# Reshaping an antibody interface against an ArnR1-like winged helix domain

Our target is an archaeal ArnR1-like winged helix-turn-helix domain-containing protein, and our binder is an antibody Fv. Every structure and binding effect described here is calculated, with nothing measured at the bench.

Target sequence: MQQRDRIYLVKDVLTRLVEQGELNQSTLVLYCRLNLTKHKEILDEMERNDFITKDESFNGKKLIITYNITENGIKFYKEILEPYEKFFPRKKIQE

Starting design: VH: EVKLEESGGGLVQPGGSMKLSCAASGFLSSFKYMDWVRQSPEKGLEWVAEIEKKPDGYAIHYAESVKGRFTVSRDDSKSSVYLQMNSLRAEDTGIYYCSGAVLYYWGQGTLVTVSA VL: QVVLTQSPGIMSASPGEKVTITCSASSSVDEIYWFQQKPGTSPKLWIYSTYNTASGVPARFRGSGSGTSYSLTISRMEAEDAATYYCQQLKDNLYTFGGGTKLEIK

Predicted starting complex, target first:
Amino acid sequence: MQQRDRIYLVKDVLTRLVEQGELNQSTLVLYCRLNLTKHKEILDEMERNDFITKDESFNGKKLIITYNITENGIKFYKEILEPYEKFFPRKKIQE
Amino acid sequence: EVKLEESGGGLVQPGGSMKLSCAASGFLSSFKYMDWVRQSPEKGLEWVAEIEKKPDGYAIHYAESVKGRFTVSRDDSKSSVYLQMNSLRAEDTGIYYCSGAVLYYWGQGTLVTVSA
Amino acid sequence: QVVLTQSPGIMSASPGEKVTITCSASSSVDEIYWFQQKPGTSPKLWIYSTYNTASGVPARFRGSGSGTSYSLTISRMEAEDAATYYCQQLKDNLYTFGGGTKLEIK
């Protein structure tokens, strides 16, 4: 099974946040088909680069992370990632 | 911004009693869950008790090792939590921490020594 | 109750070395929390809900695992990382901690 290139993982995350506004971590993982063992560092890097933010809140006894896209994330998505995939489309494979 | 401060620890004889206090600085009625956790060289970290604020009162849970001997209570008007410890044993010796928001915030601890 | 077993109990690492600390649960749990404690201080929440670093935790720290097998990894050891690390779970409102792993700098 082939792995997604990092640039497409980042684009998938930003795509879902653009579409949905905000997403909790569990839903983002589900929608983007992430593996937190492998991909948590990508989310952390996106936060460090101010493409996304996280907010923490309690639901019962669980601390829940909700992700939001920033203005920089929207700009990166529209000005870099969308043109990149238009010129370099990802291969059609089983996904 | 959030600070928790324990007090009331000290030396006590086996079979004795002691009351610990935990004061939260600022506005802390927002802490639905307040916990006591203790630490000793022999047992490491050990959860002791939890008190949960509910609309009609409090829900309280104890570790089995302290049931019947310890009583947790809270006074939300003073942003304070208390641990009444009775029938103390040598194995109760340790540093007692107050913790809020399900172990997210910790005080600095207060030492309890149970020794003959 | 769920028993958490940490391994190793004590370890040393040189600066720049990758460190992995494990936490094994006696039965399946949904998630694991990690705490860092330095001598003379209280524990600090370090990792919550298995994967998420608490505020102020350096990016070199990473949590992982599921079911009964969990780990805390430091990608490159630094002197300030020398501390004792505890895993913790809260299934059924019964909090239990691992026995701790003392991490020392060489």

HC and LC mark the antibody's heavy and light chains, numbered sequentially along each sequence.

The starting design sits over two target strands and the loop between them. Target Lys61, in that loop, lies against HC Tyr33 and HC Val102, forms a salt bridge with HC Glu50, and hydrogen-bonds to LC Asn93 and LC Tyr95. Next door, target Lys62 pairs with LC Glu31.

Along the strands, HC Ala101 meets target Phe58, HC Tyr104 meets target Leu63, and LC Tyr48 covers target Leu63 and Ile65 while hydrogen-bonding to target Glu56. LC Tyr51, Asn52 and Arg62 reach the neighbouring target helices.

Each candidate is built on and compared with the template, meaning the best design so far.

## Candidate 1: HC Y33G + LC Y51W

When HC Y33G + LC Y51W is introduced into the template, predicted binding declines. HC Tyr33 rests against target Gly60 and Lys61, and glycine has no side chain to replace that ring. Tryptophan adds bulk where LC Tyr51 meets target Leu36. The variant cannot be placed reliably, so either mutation could be responsible. The starting design remains the template.

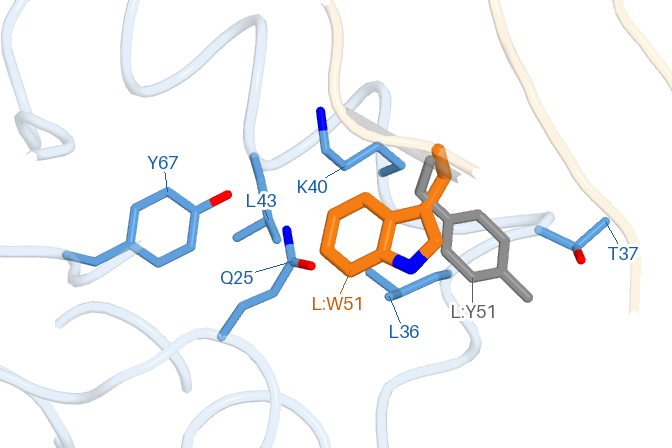
LC Y51W is laid onto the earlier pose near target Leu36, Thr37 and Lys40, with the old side chain gray, the new one orange and target residues blue. Only one of the repeated predictions is pictured each time, with dashes for its possible hydrogen bonds; the discussion ignores those that don't recur across predictions.

## Candidate 2: HC Y33F + LC Y48F + LC Y51W + LC Y95W

In the HC Y33F + LC Y48F + LC Y51W + LC Y95W variant, the antibody's modelled hold is weaker. Every position stays aromatic, but each loses its hydroxyl. LC Tyr48 and LC Tyr95 hydrogen-bond to target Glu56 and Lys61 respectively, so a ring alone may not be enough. With no dependable pose, that remains an inference, and we keep the template.

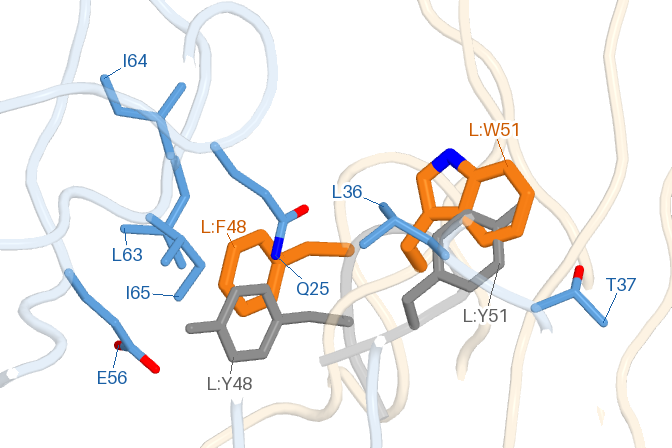
LC Y48F + LC Y51W is shown with target Leu36, Glu56, Leu63 and Ile65.

## Candidate 3: HC A101Q + LC S49R

If we introduce HC A101Q + LC S49R, we see much tighter predicted binding. HC Gln101 keeps alanine's contact with target Phe58, using a longer side chain. LC Ser49 only grazes target Leu63, whereas arginine lies along target Lys62.

That brings two positive charges close together, which normally costs energy. Contact between their long carbon segments may compensate, and LC Glu31, already paired with that lysine, may soften the repulsion. We cannot divide the credit between the mutations. Both enter the template.

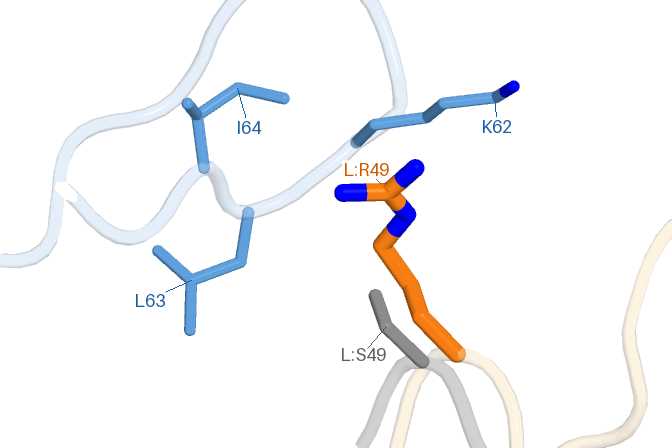
LC S49R appears beside target Lys62, Leu63 and Ile64.

## Candidate 4: HC Y104W + HC Y105K

Given HC Y104W + HC Y105K, computed binding drops. In the current template, HC Tyr104 touches target Phe58 and Leu63 and hydrogen-bonds to the latter's backbone. Tryptophan keeps the nonpolar contacts but loses the bond. HC Tyr105 also touches target Phe58, while lysine finds no lasting partner. HC Val102 gains contact with target Phe58, apparently too little to compensate, so the template stands.

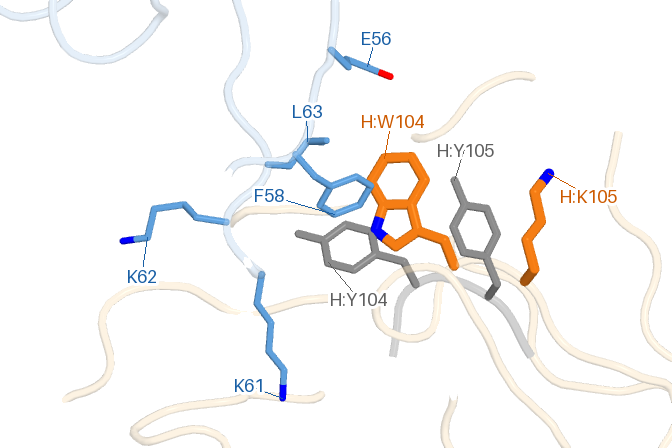
HC Y104W + HC Y105K is drawn with target Phe58, Lys61 and Leu63.

## Candidate 5: HC Y33W + HC Y104D

What HC Y33W + HC Y104D does to predicted binding is weaken it greatly. Tryptophan enlarges the ring beside target Gly60 and Lys61. Aspartate replaces the ring against target Phe58 and Leu63 with a short, charged group that is costly to bury. That is a plausible culprit, though no trustworthy pose emerges to check it. We discard the pair.

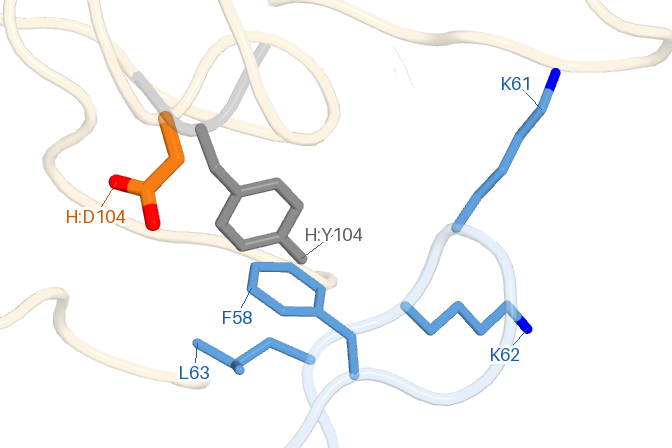
HC Y104D is overlaid on the earlier pose near target Phe58 and Leu63.

## Candidate 6: HC Y104Q + LC Y48I + LC R49Q + LC Y51S

It seems from the prediction that HC Y104Q + LC Y48I + LC R49Q + LC Y51S binds far less strongly than the template. The mutations remove rings that cover target Phe58, Leu63, Ile65 and Leu36, along with the arginine beside target Lys62. The pose becomes uncertain, perhaps because so much nonpolar contact goes at once. None is retained.

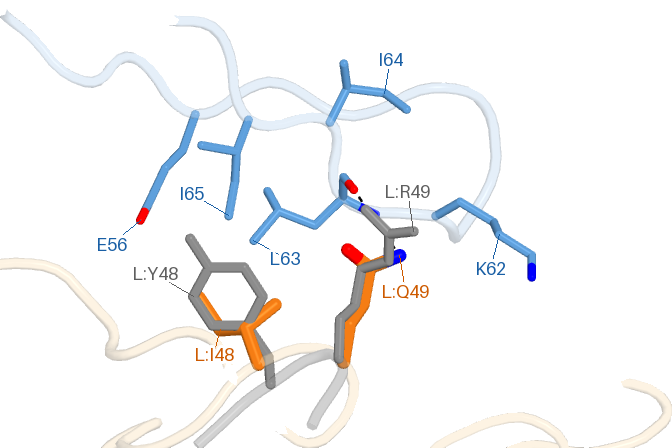
LC Y48I + LC R49Q is shown with target Glu56, Lys62, Leu63 and Ile65.

## Candidate 7: HC Y33D + LC Y95Q

When HC Y33D + LC Y95Q goes into the template, modelled binding declines steeply. Both tyrosines contact target Lys61. Aspartate might seem a natural partner for lysine, but it offers little surface to the carbon chain, and HC Glu50 already supplies a counter-charge. Glutamine can hydrogen-bond but has less reach than tyrosine. No convincing pose is available to test these ideas, and the template stays.

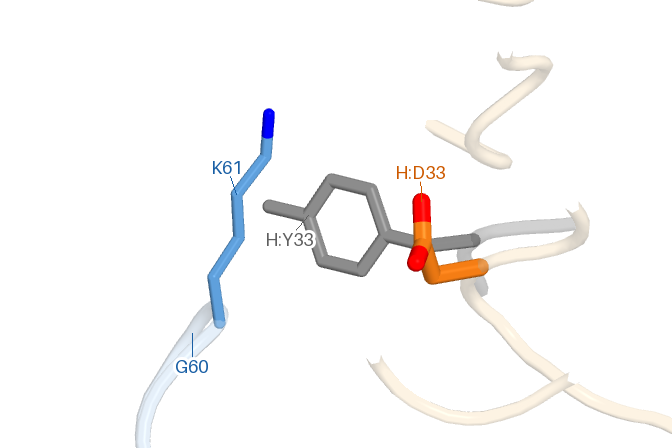
HC Y33D is superimposed on the earlier pose beside target Gly60 and Lys61.

## Candidate 8: HC Y33W + HC V102P

In the HC Y33W + HC V102P variant, the predicted hold on the target is stronger. HC Trp33 lies against target Gly60 and Lys61 as tyrosine did, with a broader ring. HC Pro102 keeps valine's contact with target Lys61, and neighbouring HC Gln101 gains a hydrogen bond to the backbone of target Gly60.

Proline restricts the backbone and may hold CDR-H3 in a shape suited to that bond, although neither mutation is tested alone. Both are carried forward. Since HC Trp33 is acceptable here, HC Y104D looks the likelier problem in candidate 5.

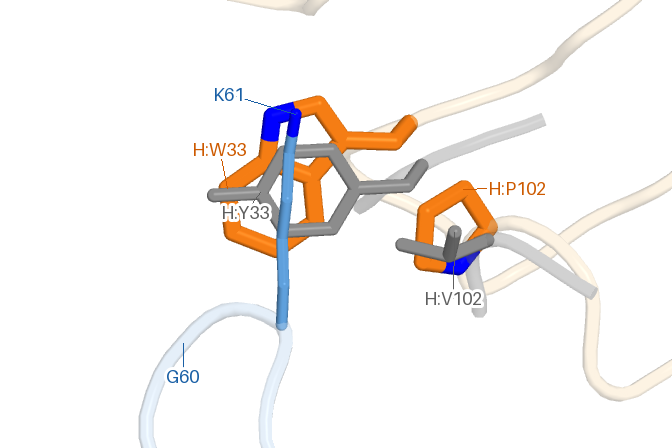
HC Y33W + HC V102P is pictured with target Gly60 and Lys61.

## Candidate 9: HC Y104M + LC Y48I + LC Y51I + LC N93D

If we introduce HC Y104M + LC Y48I + LC Y51I + LC N93D, we see far looser computed binding. Nonaromatic hydrophobic residues replace the tyrosines over target Phe58, Leu63, Ile65 and Leu36, and aspartate replaces a neutral hydrogen-bond partner of target Lys61. The complex has no well-defined arrangement. Preserving hydrophobicity may be insufficient where ring shape and hydroxyl groups also contribute. The template is unchanged.

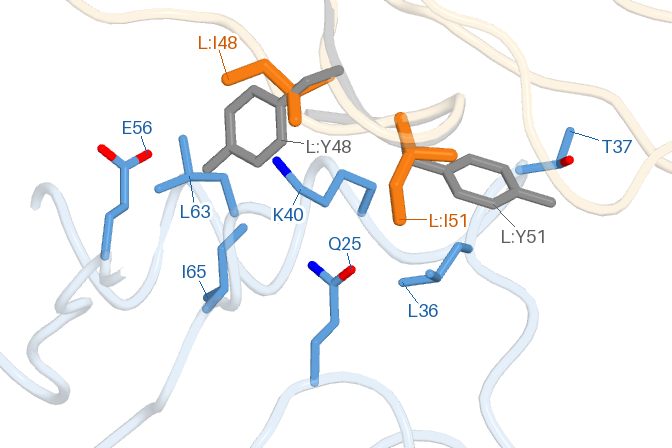
LC Y48I + LC Y51I is laid over the earlier pose near target Leu36, Glu56, Leu63 and Ile65.

## Candidate 10: LC L90I + LC Y95W

Given LC L90I + LC Y95W, expected binding drops sharply. LC Leu90 makes no persistent target contact, so isoleucine might act indirectly through the shape of CDR-L3. Tryptophan removes the hydroxyl with which LC Tyr95 can accept a hydrogen bond from target Lys61. As in candidate 2, which shares LC Y95W, the pose is unresolved. We keep neither mutation.

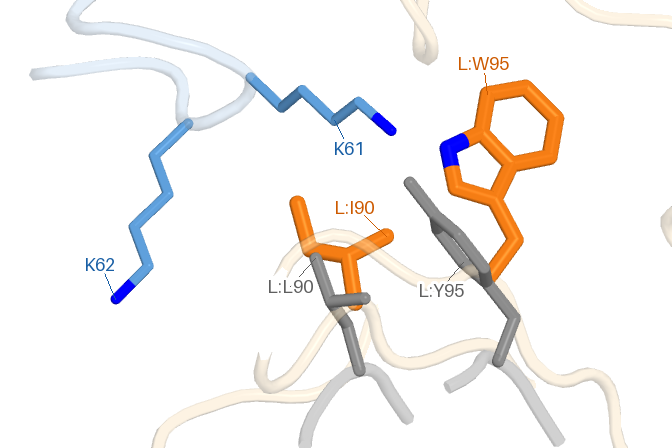
LC L90I + LC Y95W is drawn near target Lys61 and Lys62.

## Candidate 11: HC W33E + LC R49I

The predicted effect of HC W33E + LC R49I is to weaken binding severely. Glutamate trades the broad ring against target Gly60 and Lys61 for a charge. Isoleucine removes the positive charge near target Lys62, but also arginine's reach. Both look sensible on charge alone, which suggests that shape matters more here, although the variant cannot be positioned with confidence. The template remains.

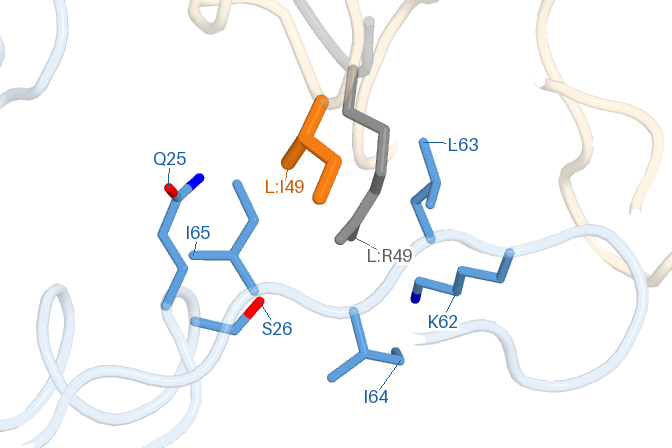
LC R49I is shown among target Lys62, Leu63, Ile64 and Ile65.

## Candidate 12: LC N52Y + LC N93T

The LC N52Y + LC N93T variant appears, in the model, to bind far less strongly than the template. LC Asn52 hydrogen-bonds to target Gln25 and touches target Ile65, where tyrosine may be too large. Threonine may be too short to replace the bond from LC Asn93 to target Lys61. Neither explanation can be checked without a reliable pose, and both asparagines stay.

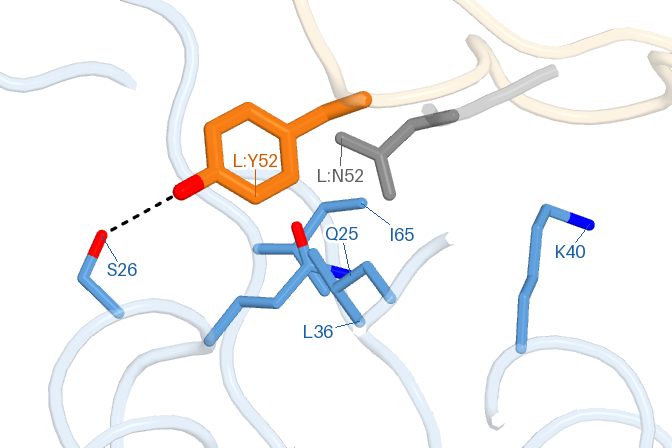
LC N52Y appears with target Gln25, Lys40 and Ile65.

## Candidate 13: HC Q101E + LC Y33F

When HC Q101E + LC Y33F is introduced, predicted binding falls a long way. Glutamate has glutamine's shape, but it puts a charge against target Phe58 and cannot donate a side-chain hydrogen bond to the backbone of target Gly60. LC Tyr33, distinct from HC position 33, only brushes target Lys62 and here loses its hydroxyl. The placement is uncertain, so either change could matter. We retain the template.

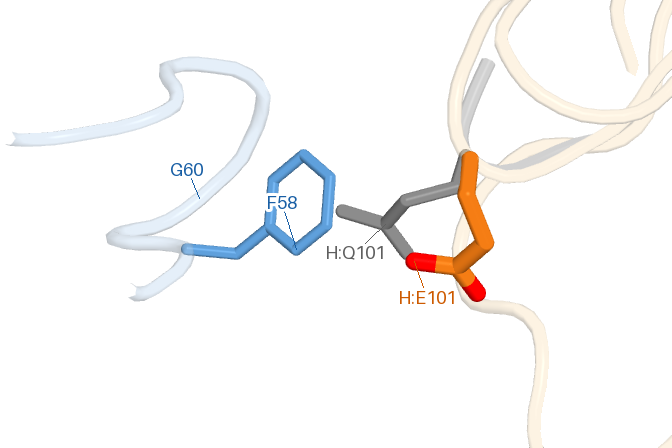
HC Q101E is overlaid on the earlier pose beside target Phe58 and Gly60.

## Candidate 14: LC N52E + LC L90Y

In the LC N52E + LC L90Y variant, the computed hold is weaker. LC Glu52 preserves the contacts with target Gln25 and Ile65 and adds salt bridges to target Lys40 and Lys54. LC Tyr90 reaches target Lys61, which leucine did not, while LC Asn93 loses its hydrogen bond to that lysine. Elsewhere, HC Tyr105, LC Tyr48 and LC Tyr51 gain interactions with target Phe58, Glu56 and Thr37 respectively.

These contacts do not readily explain the decline. Exposed salt bridges may barely repay the cost of shedding water, or the rearrangement around target Lys61 may be unfavorable. The pair is set aside.

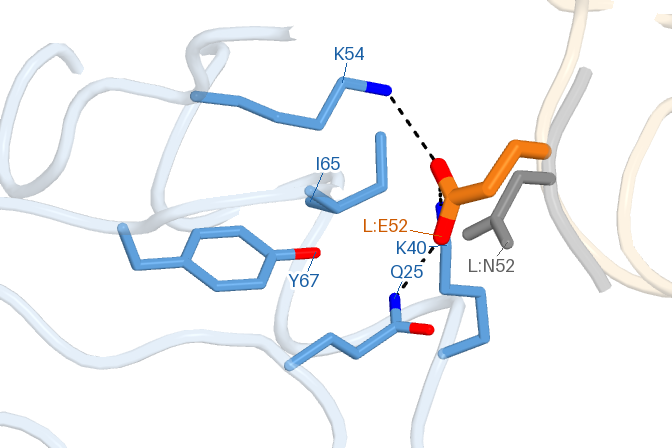
LC N52E is drawn with target Gln25, Lys40, Lys54 and Ile65.

## Candidate 15: HC W33Y + HC Q101P + HC P102V + LC R49S

If we introduce HC W33Y + HC Q101P + HC P102V + LC R49S, the model shows looser binding. This recreates the starting design, except for proline at HC position 101. HC Tyr33 and HC Val102 still meet the target loop, and LC Tyr48 gains packing against target Glu56. However, HC Pro101 touches target Phe58 without bonding to target Gly60, and LC Ser49 gives up the contact with target Lys62. Those losses plausibly explain the result, and the template holds.

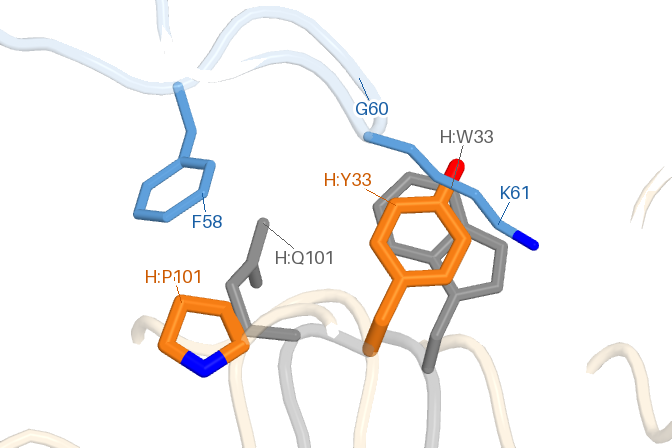
HC W33Y + HC Q101P is shown with target Phe58, Gly60 and Lys61.

## Candidate 16: LC Y48I + LC R49M

Given LC Y48I + LC R49M, predicted binding drops heavily. Methionine could mimic arginine's carbon chain beside target Lys62. Isoleucine, however, can neither hydrogen-bond to target Glu56 nor offer a flat ring to target Leu63 and Ile65. As with the earlier candidates carrying LC Y48I, no credible pose results, which casts suspicion on that mutation without isolating it. Neither is adopted.

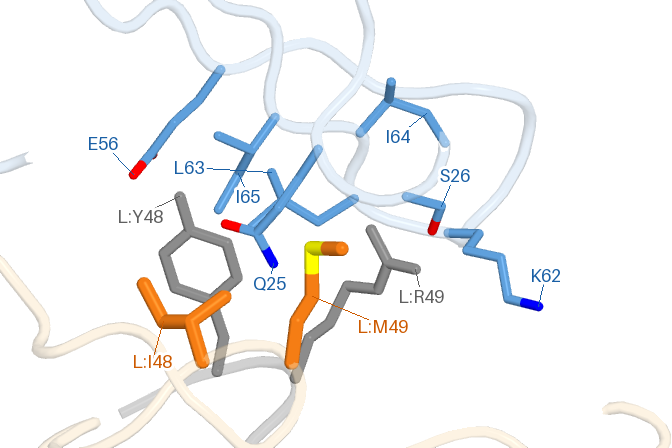
LC Y48I + LC R49M is pictured with target Glu56, Lys62, Leu63 and Ile65.

## Candidate 17: HC S30E + LC I32L + LC Y51F + LC T53Q

What HC S30E + LC I32L + LC Y51F + LC T53Q does to modelled binding is strengthen it. LC Thr53 only skims target Glu56, whereas the longer glutamine hydrogen-bonds to target Lys40. LC Phe51 keeps the contact with target Leu36, suggesting that the hydroxyl is dispensable there. HC position 30 and LC position 32 have no stable target contact before or after. The new bond is the most visible gain, but the credit belongs to the group, and all four enter the template.

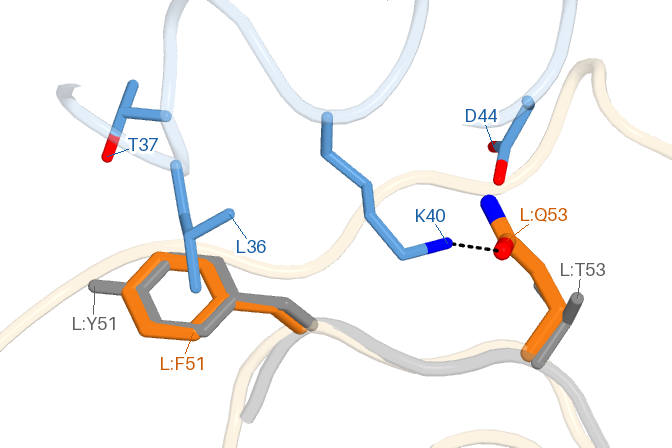
LC Y51F + LC T53Q is drawn with target Leu36, Thr37, Lys40 and Asp44.

## Candidate 18: HC W33Y + HC Q101V

It seems that HC W33Y + HC Q101V binds less strongly than the template, by prediction. Tyrosine still meets target Gly60 and Lys61, with a smaller ring. Valine still touches target Phe58, but the hydrogen bond to the backbone of target Gly60 disappears. This echoes candidate 15, although both candidates change the two positions together. The template keeps its tryptophan and glutamine.

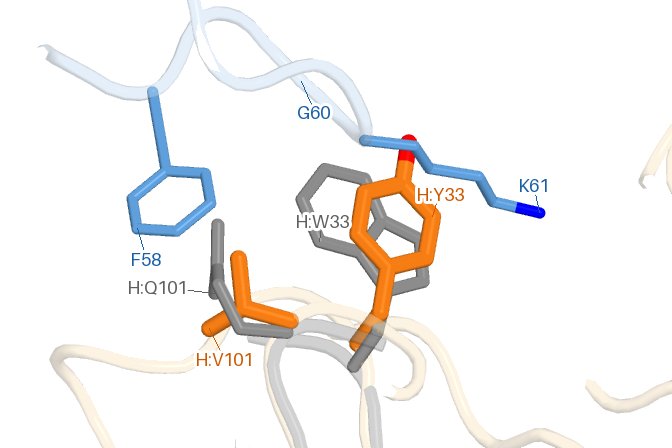
HC W33Y + HC Q101V appears beside target Phe58, Gly60 and Lys61.

## The resulting design

Candidate 17 is the best overall, with a confidently modelled interface and far stronger predicted binding than the start. It carries HC S30E + Y33W + A101Q + V102P and LC I32L + S49R + Y51F + T53Q.

Final design: VH: EVKLEESGGGLVQPGGSMKLSCAASGFLSEFKWMDWVRQSPEKGLEWVAEIEKKPDGYAIHYAESVKGRFTVSRDDSKSSVYLQMNSLRAEDTGIYYCSGQPLYYWGQGTLVTVSA VL: QVVLTQSPGIMSASPGEKVTITCSASSSVDELYWFQQKPGTSPKLWIYRTFNQASGVPARFRGSGSGTSYSLTISRMEAEDAATYYCQQLKDNLYTFGGGTKLEIK

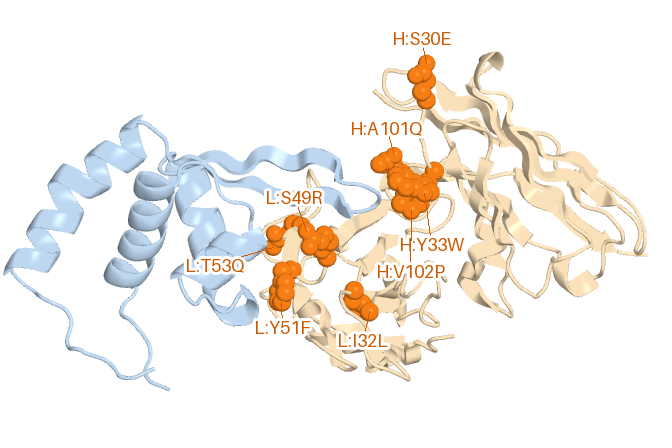
The whole final complex shows the target in pale blue, the antibody in pale orange and side chains that differ from the start as orange spheres.

## What this target wants from a binder

Because every candidate combines mutations, these preferences are inferences. The predictions favor enclosing the target's Gly60 and Lys61 loop with a broad ring at HC Trp33 and a compact HC Pro102. HC Glu50 supplies the counter-charge, LC Asn93 and Tyr95 supply hydrogen bonds, and the neutral amide of HC Gln101 reaches the loop's backbone.

Over the target's strand residues Phe58, Leu63 and Ile65, they favor tyrosines at HC 104 and LC 48, which combine flat nonpolar surfaces with hydrogen bonding. Target Lys62 suits an acidic partner at LC Glu31 and accommodates the long LC Arg49, which in the final model also bonds to the backbone of target Leu63.

At the target helices, they favor LC Phe51 against target Leu36, and neutral amides at LC Asn52 and Gln53 for target Gln25 and Lys40.

The predictions argue against removing the central aromatic rings, swapping hydrogen-bonding tyrosines for other rings, and adding acids simply because lysines are nearby. They favor keeping the close fit around target Lys61 and extending it with well-placed hydrogen bonds.